Interviewer: What chemical problem does this site pose?

Designer: The target, an HTH MarR-type domain-containing protein from the Parcubacteria group, offers a mostly helical surface where aromatic and aliphatic side chains lie among acids and arginines. A binder has to cover the greasy parts while accommodating the charges. All structures and outcomes here come from computation, not experiment.

Interviewer: The target sequence is: MHSHTHDSEAVARAASRFFALRGAVRTKLAQGQRLGSSAWLRIETLKFITDYHHPTMGDVAEYFSITAPSATSLVTGLVRDGLVVRTRDPRDRRIARLSLSRAGKAKLEKILTRGTAIFDELFAQLSVAELAQFTETLERILCAARE

The starting design, a 67-residue minibinder, is: SEVEEAAEDLAEHVVQGALAPARIVRYGRKKKFPPEETARHLAKHRRRFLAGLMIELAALEEAIRRQ

Backbone model:
Amino acid sequence: MHSHTHDSEAVARAASRFFALRGAVRTKLAQGQRLGSSAWLRIETLKFITDYHHPTMGDVAEYFSITAPSATSLVTGLVRDGLVVRTRDPRDRRIARLSLSRAGKAKLEKILTRGTAIFDELFAQLSVAELAQFTETLERILCAARE
Amino acid sequence: SEVEEAAEDLAEHVVQGALAPARIVRYGRKKKFPPEETARHLAKHRRRFLAGLMIELAALEEAIRRQ
């Protein structure tokens, strides 16, 4: 069986570029928006408010299976920090409905896209043809490695 | 320490990620959502959870390397 014999310095350079890319991906992923342990329930609350139509404070308590005072404390903190807005229900002014502020939407979107945005960024300087060729070359290498 | 903080962040992500499906299903049942609406929320959660898991793992690996 015959295969290509390459100059050892060319092979070493290719391997160096591969490991540099792997390192760059790892570093970019580590720089993504992280959630602190104390902030996690706050982020889950932003997700709930954005995913469900204008929930009430009672809906928050029900969704998370927490007491009404706990839900009030949680949401009041988000309102104080400018991430959530309370408005009165137009049909019943005793009911407060919740939505994300512009800042809340932006913060949540940044968090939610952190895992995929990195690859878009890394590949942005490649043309469509260059990205296709890169993918094809990787597939050939992976196929050979499985043998 | 930085390693301990990263490990705690990872653990919290896993815990909240594991709790969310039960919340989604229970809330959908309580509000009588059609099954396809609950399925959309579950799919959305899965995508977000997996993406966040990659971030938290990378942060922990990097913290260990800097040690």

How do His41→Leu and Ala51→Ser, both in the binder's second helix, compare with this start?

Designer: The variant probably matches it, so the start remains the running best. Leu41 rests against the target's Asp51 and Tyr52 as histidine does, which suggests the imidazole is dispensable. Ser51, like alanine, only grazes the target.

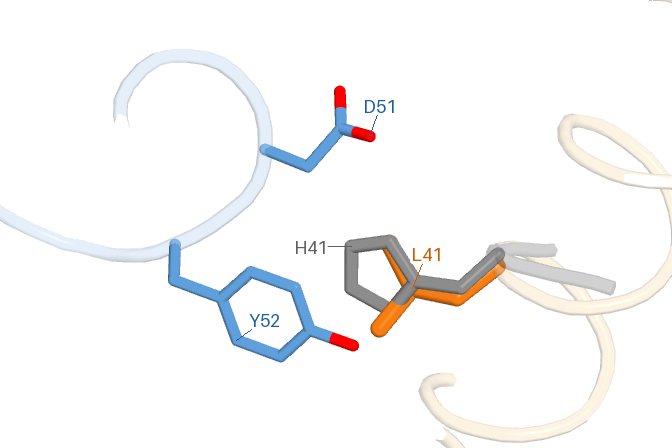
His41→Leu beside target Asp51 and Tyr52, with the old side chain gray, the new one orange and target residues blue. Throughout, dashed lines are the polar contacts of just the one model drawn; the description keeps to bonds found in a majority of the models.

Interviewer: With Ile55→Ser and Glu56→His, is binding tightened or loosened?

Designer: Loosened, going by the prediction. In the second helix, Ile55 lies against target Leu29, Gly32, Arg114 and Gly115, while Glu56 forms a salt bridge with Arg114. Serine only brushes the surface, histidine finds no steady partner, and the binder shifts. Either loss could be responsible.

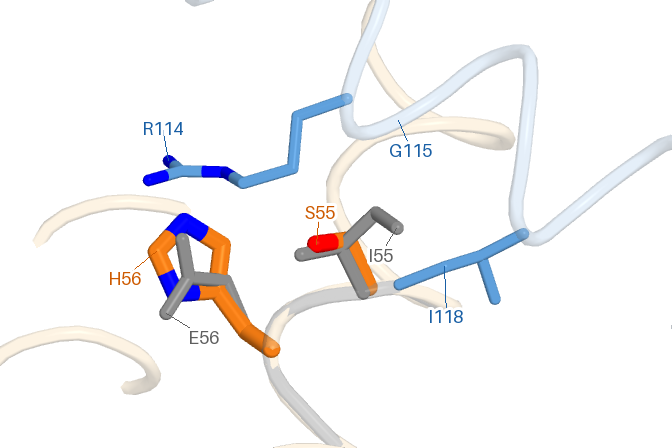
Ile55→Ser and Glu56→His near target Arg114, Gly115 and Ile118, with the old binder laid onto the new pose.

Interviewer: What happens to affinity with Gln16→His, Ile55→Glu and Glu56→Arg?

Designer: Predicted affinity falls, and no reliable bound arrangement emerges. Gln16, in the first helix, normally meets target Trp40 and Glu44. The other substitutions would put an acid by the target's Leu29 and a positive charge by its Arg114. Both look unfavorable, but I can't separate the three.

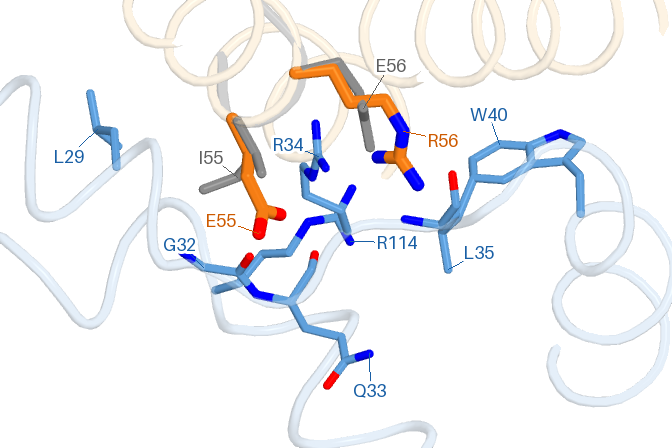
Ile55→Glu and Glu56→Arg laid onto the earlier pose, near target Leu29, Arg34, Trp40 and Arg114.

Interviewer: Do Phe33→Leu, Ile55→Pro and Arg65→Pro help or hurt?

Designer: Neither, in the model. Leu33, in the binder's loop, still touches target Tyr52, and Pro55 keeps most of isoleucine's nonpolar contact. Losing Arg65 removes a like charge near target Arg26, but the binder's Arg66 moves close instead. The running best stands.

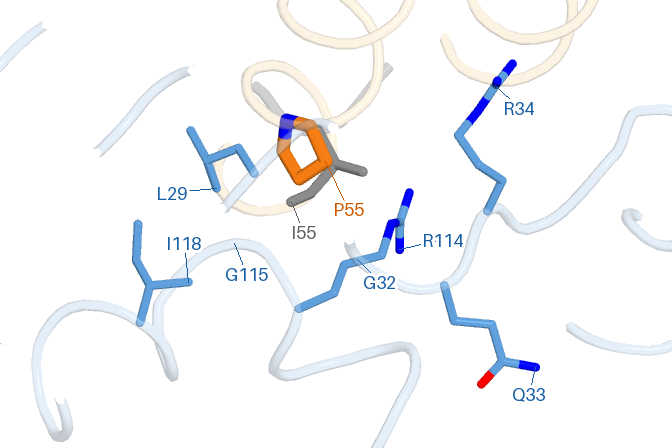
Ile55→Pro near target Leu29, Arg114 and Gly115.

Interviewer: Do Arg48→His and Ala51→Pro hurt binding?

Designer: No, they are predicted to help, and both are carried forward. His48 gives up arginine's salt bridge to target Asp51 but stays against Leu112. Pro51 settles onto target Gly115, which alanine only skims. Elsewhere, the binder's Asp9 reaches Gly36 and its Glu56 pairs with Arg34. A closer fit may outweigh the lost bridge, though neither substitution can take the credit alone.

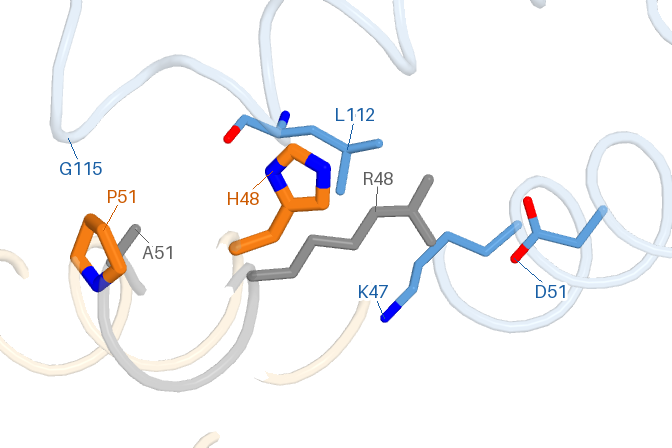
Arg48→His and Ala51→Pro near target Lys47, Asp51, Leu112 and Gly115.

Interviewer: Is the binder worse after Ala6→Leu and His48→Trp?

Designer: Yes, its predicted binding is far worse, with no dependable placement on the target. Ala6, early in the first helix, is just within reach of target Arg34, and His48 sits against Leu112. Both replacements are bulkier, so crowding at either site is plausible.

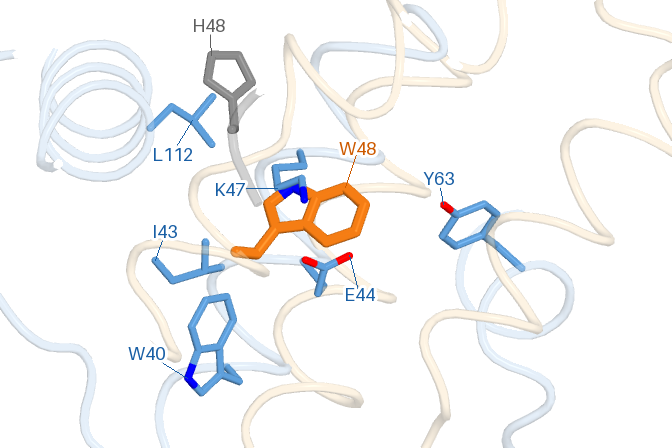
His48→Trp laid onto the earlier pose, near target Trp40, Glu44, Lys47 and Leu112.

Interviewer: How does Ala59→Gln compare with the running best?

Designer: It probably outperforms it, and is kept. In the second helix, alanine leans on target Arg34, while the longer glutamine lightly touches Leu29, Ala30, Gly32 and Arg34. The binder's Glu56 trades Arg34 for Trp40, and its Gln16 gains Leu41. An amide suits a loop's exposed backbone, although these light contacts don't fully explain the gain.

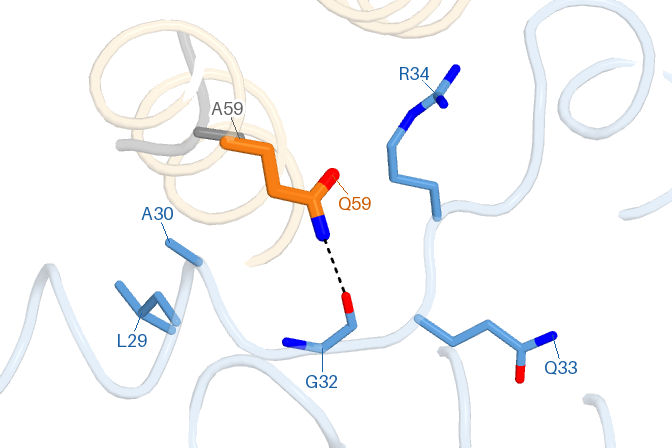
Ala59→Gln beside target Leu29, Ala30, Gly32 and Arg34.

Interviewer: Does His13→Phe tighten or loosen binding?

Designer: The prediction is tighter binding, making this the running best. Both rings lie against target Trp40 from the first helix, but phenylalanine is more hydrophobic and probably suits the indole better. The binder's Glu12 and His48 also gain hydrogen bonds to the backbone of target Ser38 and Leu112, respectively.

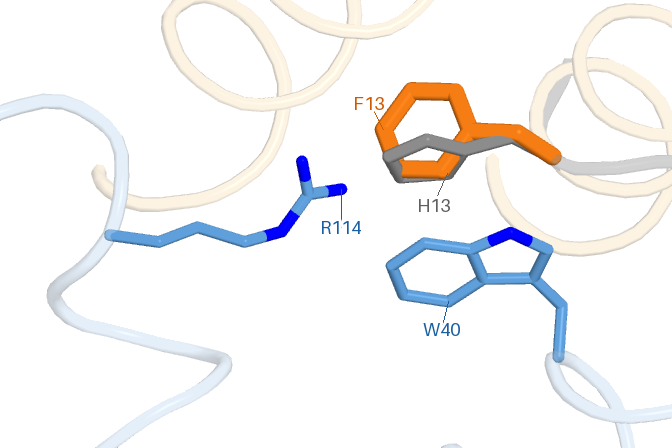
His13→Phe near target Trp40 and Arg114.

Interviewer: Describe the change in affinity from Phe33→Ile and Glu62→Ala.

Designer: Predicted affinity holds steady, and the pair is not adopted. Ile33 takes over the contact with target Tyr52, so an aromatic ring seems unnecessary there. Ala62, late in the second helix, retains only a faint touch on target Ala30.

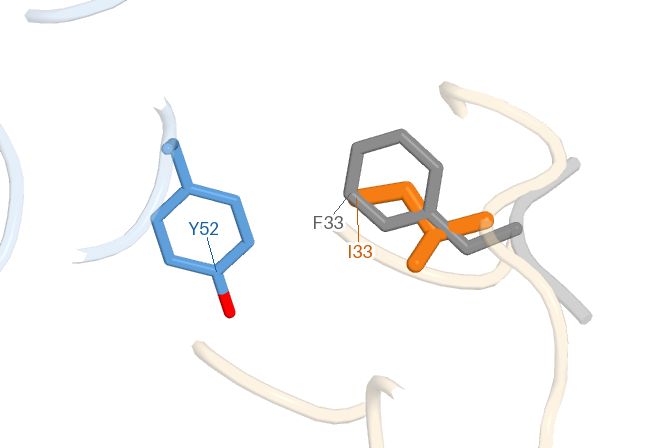
Phe33→Ile beside target Tyr52.

Interviewer: Does Ala20→Tyr help or hurt?

Designer: It hurts badly in the model. From the first helix, alanine only grazes target Glu44 and Tyr63. Tyrosine presses on Glu44 and Lys47, while the binder's Glu12 loses its backbone hydrogen bonds to target Ser38 and Ala39. I infer that the ring is too large and disturbs how the helix sits.

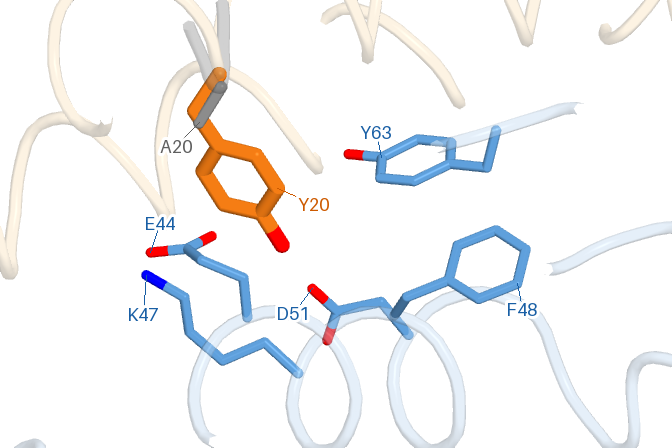
Ala20→Tyr among target Glu44, Lys47, Phe48 and Tyr63.

Interviewer: Do Pro21→Arg, Phe33→Ile and Ile55→Val hurt binding?

Designer: No, they are expected to help, and all three join the running best. Neither residue at position 21 makes steady target contact, though removing proline may regularize the first helix. Ile33 stays on target Tyr52. Val55 keeps Arg114 but lets go of Leu29 and Gly115, while the binder's Pro51 gains Thr116 and its Glu12 moves from Ser38 to Ser37. The contacts give no clear reason for the improvement.

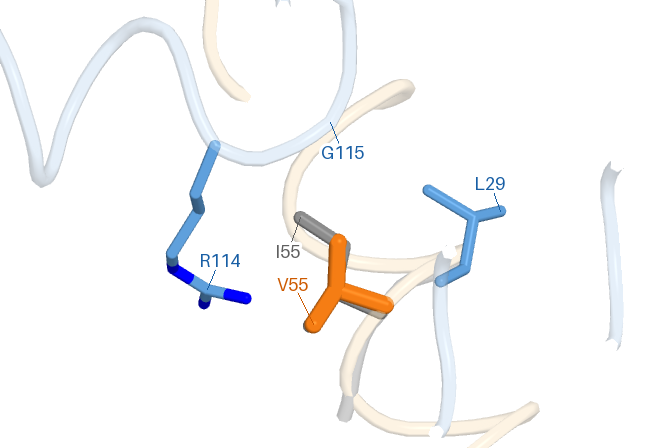
Ile55→Val near target Leu29, Arg114 and Gly115.

Interviewer: Is the binder worse after Glu62→Ala alone?

Designer: No, it is predicted to bind about the same, and glutamate stays. The contact with target Ala30 fades at no apparent cost, so it probably contributes little.

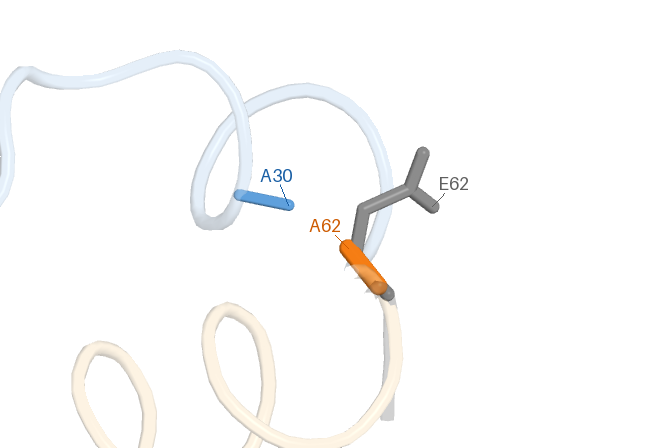
Glu62→Ala beside target Ala30.

Interviewer: How do Arg26→Lys and Gln59→Glu compare with the running best?

Designer: They probably underperform it by a wide margin, leaving no credible complex. The binder's Arg26, in the first helix, hydrogen bonds to target Ser65 and the backbone of Glu62 and Tyr63, a network lysine would struggle to reproduce. Gln59 by now hydrogen bonds to the backbone of target Gly32, and glutamate lacks the amide's donor group. Either change could account for the drop.

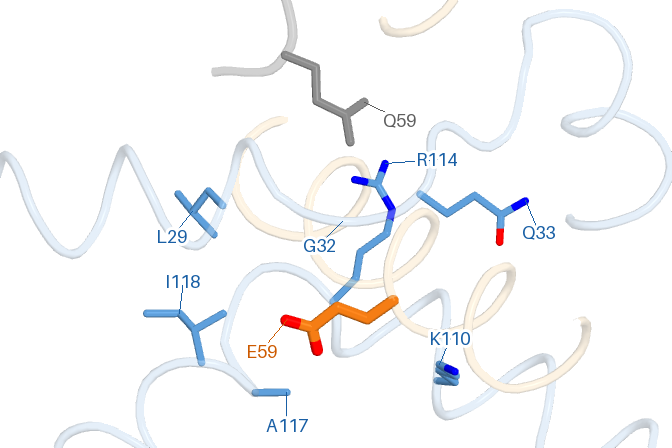
Gln59→Glu laid onto the earlier pose, near target Leu29, Gly32, Gln33 and Arg114.

Interviewer: With Glu8→Pro, is binding tightened or loosened?

Designer: Greatly loosened, by the look of the model, which finds no convincing way to seat the binder. Glu8 only skims target Ser37, so lost contact explains little. More likely, proline, which has no backbone NH, distorts the first helix.

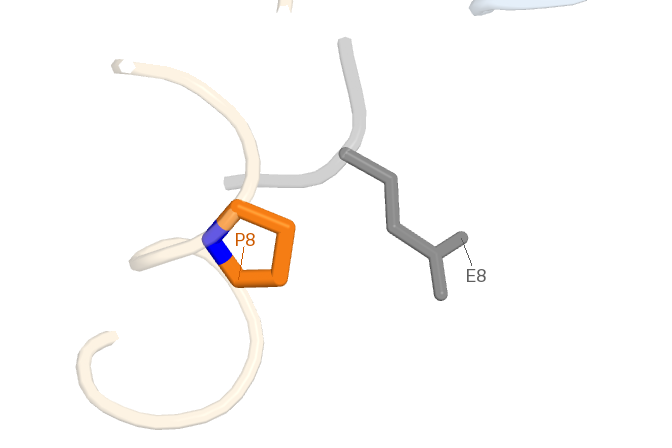
Glu8→Pro laid onto the earlier pose, with no target residue close enough to be drawn.

Interviewer: What do Glu8→Lys, Ala20→Leu and Lys31→Glu do to affinity?

Designer: Predicted affinity falls sharply, and the binder's position becomes uncertain. Lys31, at the end of the first helix, forms salt bridges with target Asp59 and Glu62, which would repel a glutamate. Leu20 adds bulk where tyrosine fares poorly, and Lys8 reverses a peripheral charge. Their separate effects are unknown.

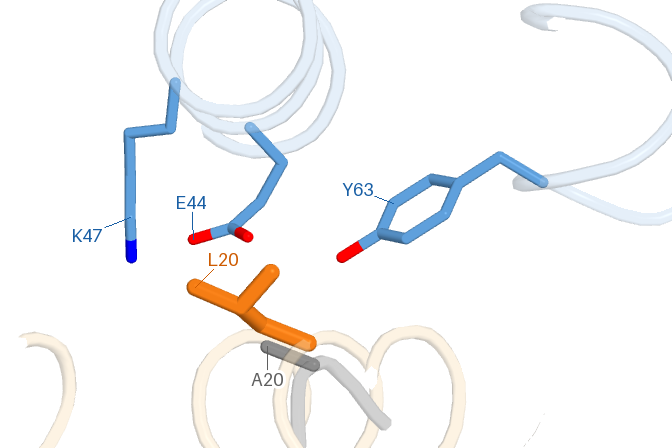
Ala20→Leu laid onto the earlier pose, near target Glu44, Lys47 and Tyr63.

Interviewer: Does Ala20→Ser help or hurt?

Designer: Neither, according to the prediction, so alanine stays. Serine adds a hydrogen bond to target Glu44, perhaps only repaying the cost of shedding water. Set beside tyrosine and leucine, it suggests that small size is what matters here.

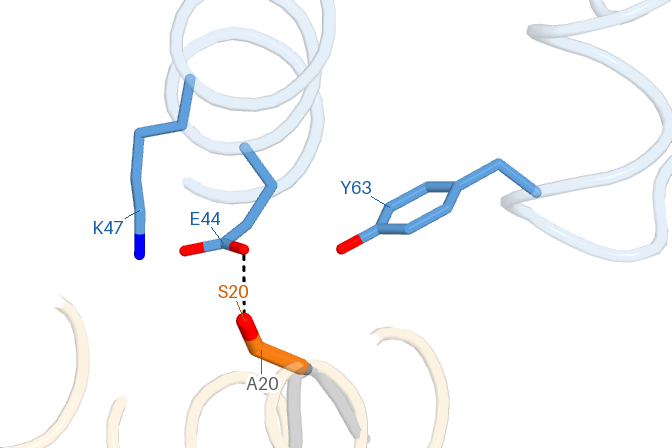
Ala20→Ser near target Glu44, Lys47 and Tyr63.

Interviewer: Which design is best overall?

Designer: The one carrying His13→Phe, Pro21→Arg, Phe33→Ile, Arg48→His, Ala51→Pro, Ile55→Val and Ala59→Gln. It is predicted to bind far better than the start, with a confidently modelled interface.

Its sequence is: SEVEEAAEDLAEFVVQGALARARIVRYGRKKKIPPEETARHLAKHRRHFLPGLMVELAQLEEAIRRQ

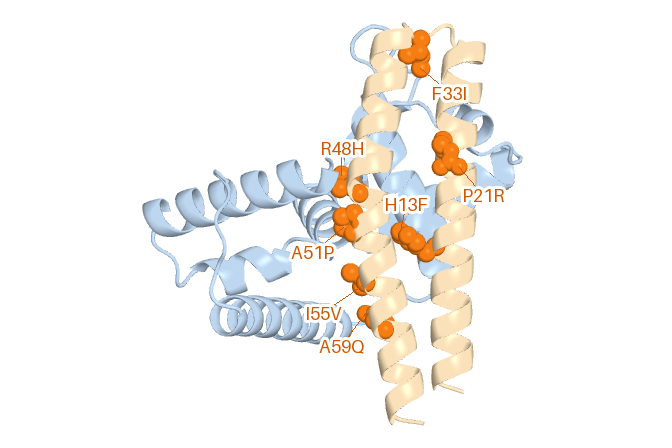
The final complex, with the target pale blue, the binder pale orange and side chains that differ from the start as orange spheres.

Interviewer: What does this target want from a binder?

Designer: Along the binder's first helix, the predictions favor Phe13 against target Trp40 and a small residue at position 20. The modelled interface also uses Tyr27 on the target's aromatic patch of Phe48, Tyr52 and Tyr63, Arg26 donating hydrogen bonds around Ser65, and Lys31 facing Asp59 and Glu62. In the binder's loop, position 33 can be aliphatic or aromatic.

Along the second helix, they favor His48 together with Pro51 by target Leu112 and Gly115, a nonpolar residue at 55, an acid at 56 for Arg114, and glutamine at 59 by Gly32. Binder positions 41 and 62 look tolerant.

They disfavor bulk at binder position 20 and proline at 8. Polar residues at 55, charge reversals at 31 or 56, tryptophan at 48, lysine at 26 and glutamate at 59 also look risky, though each appears only alongside other substitutions.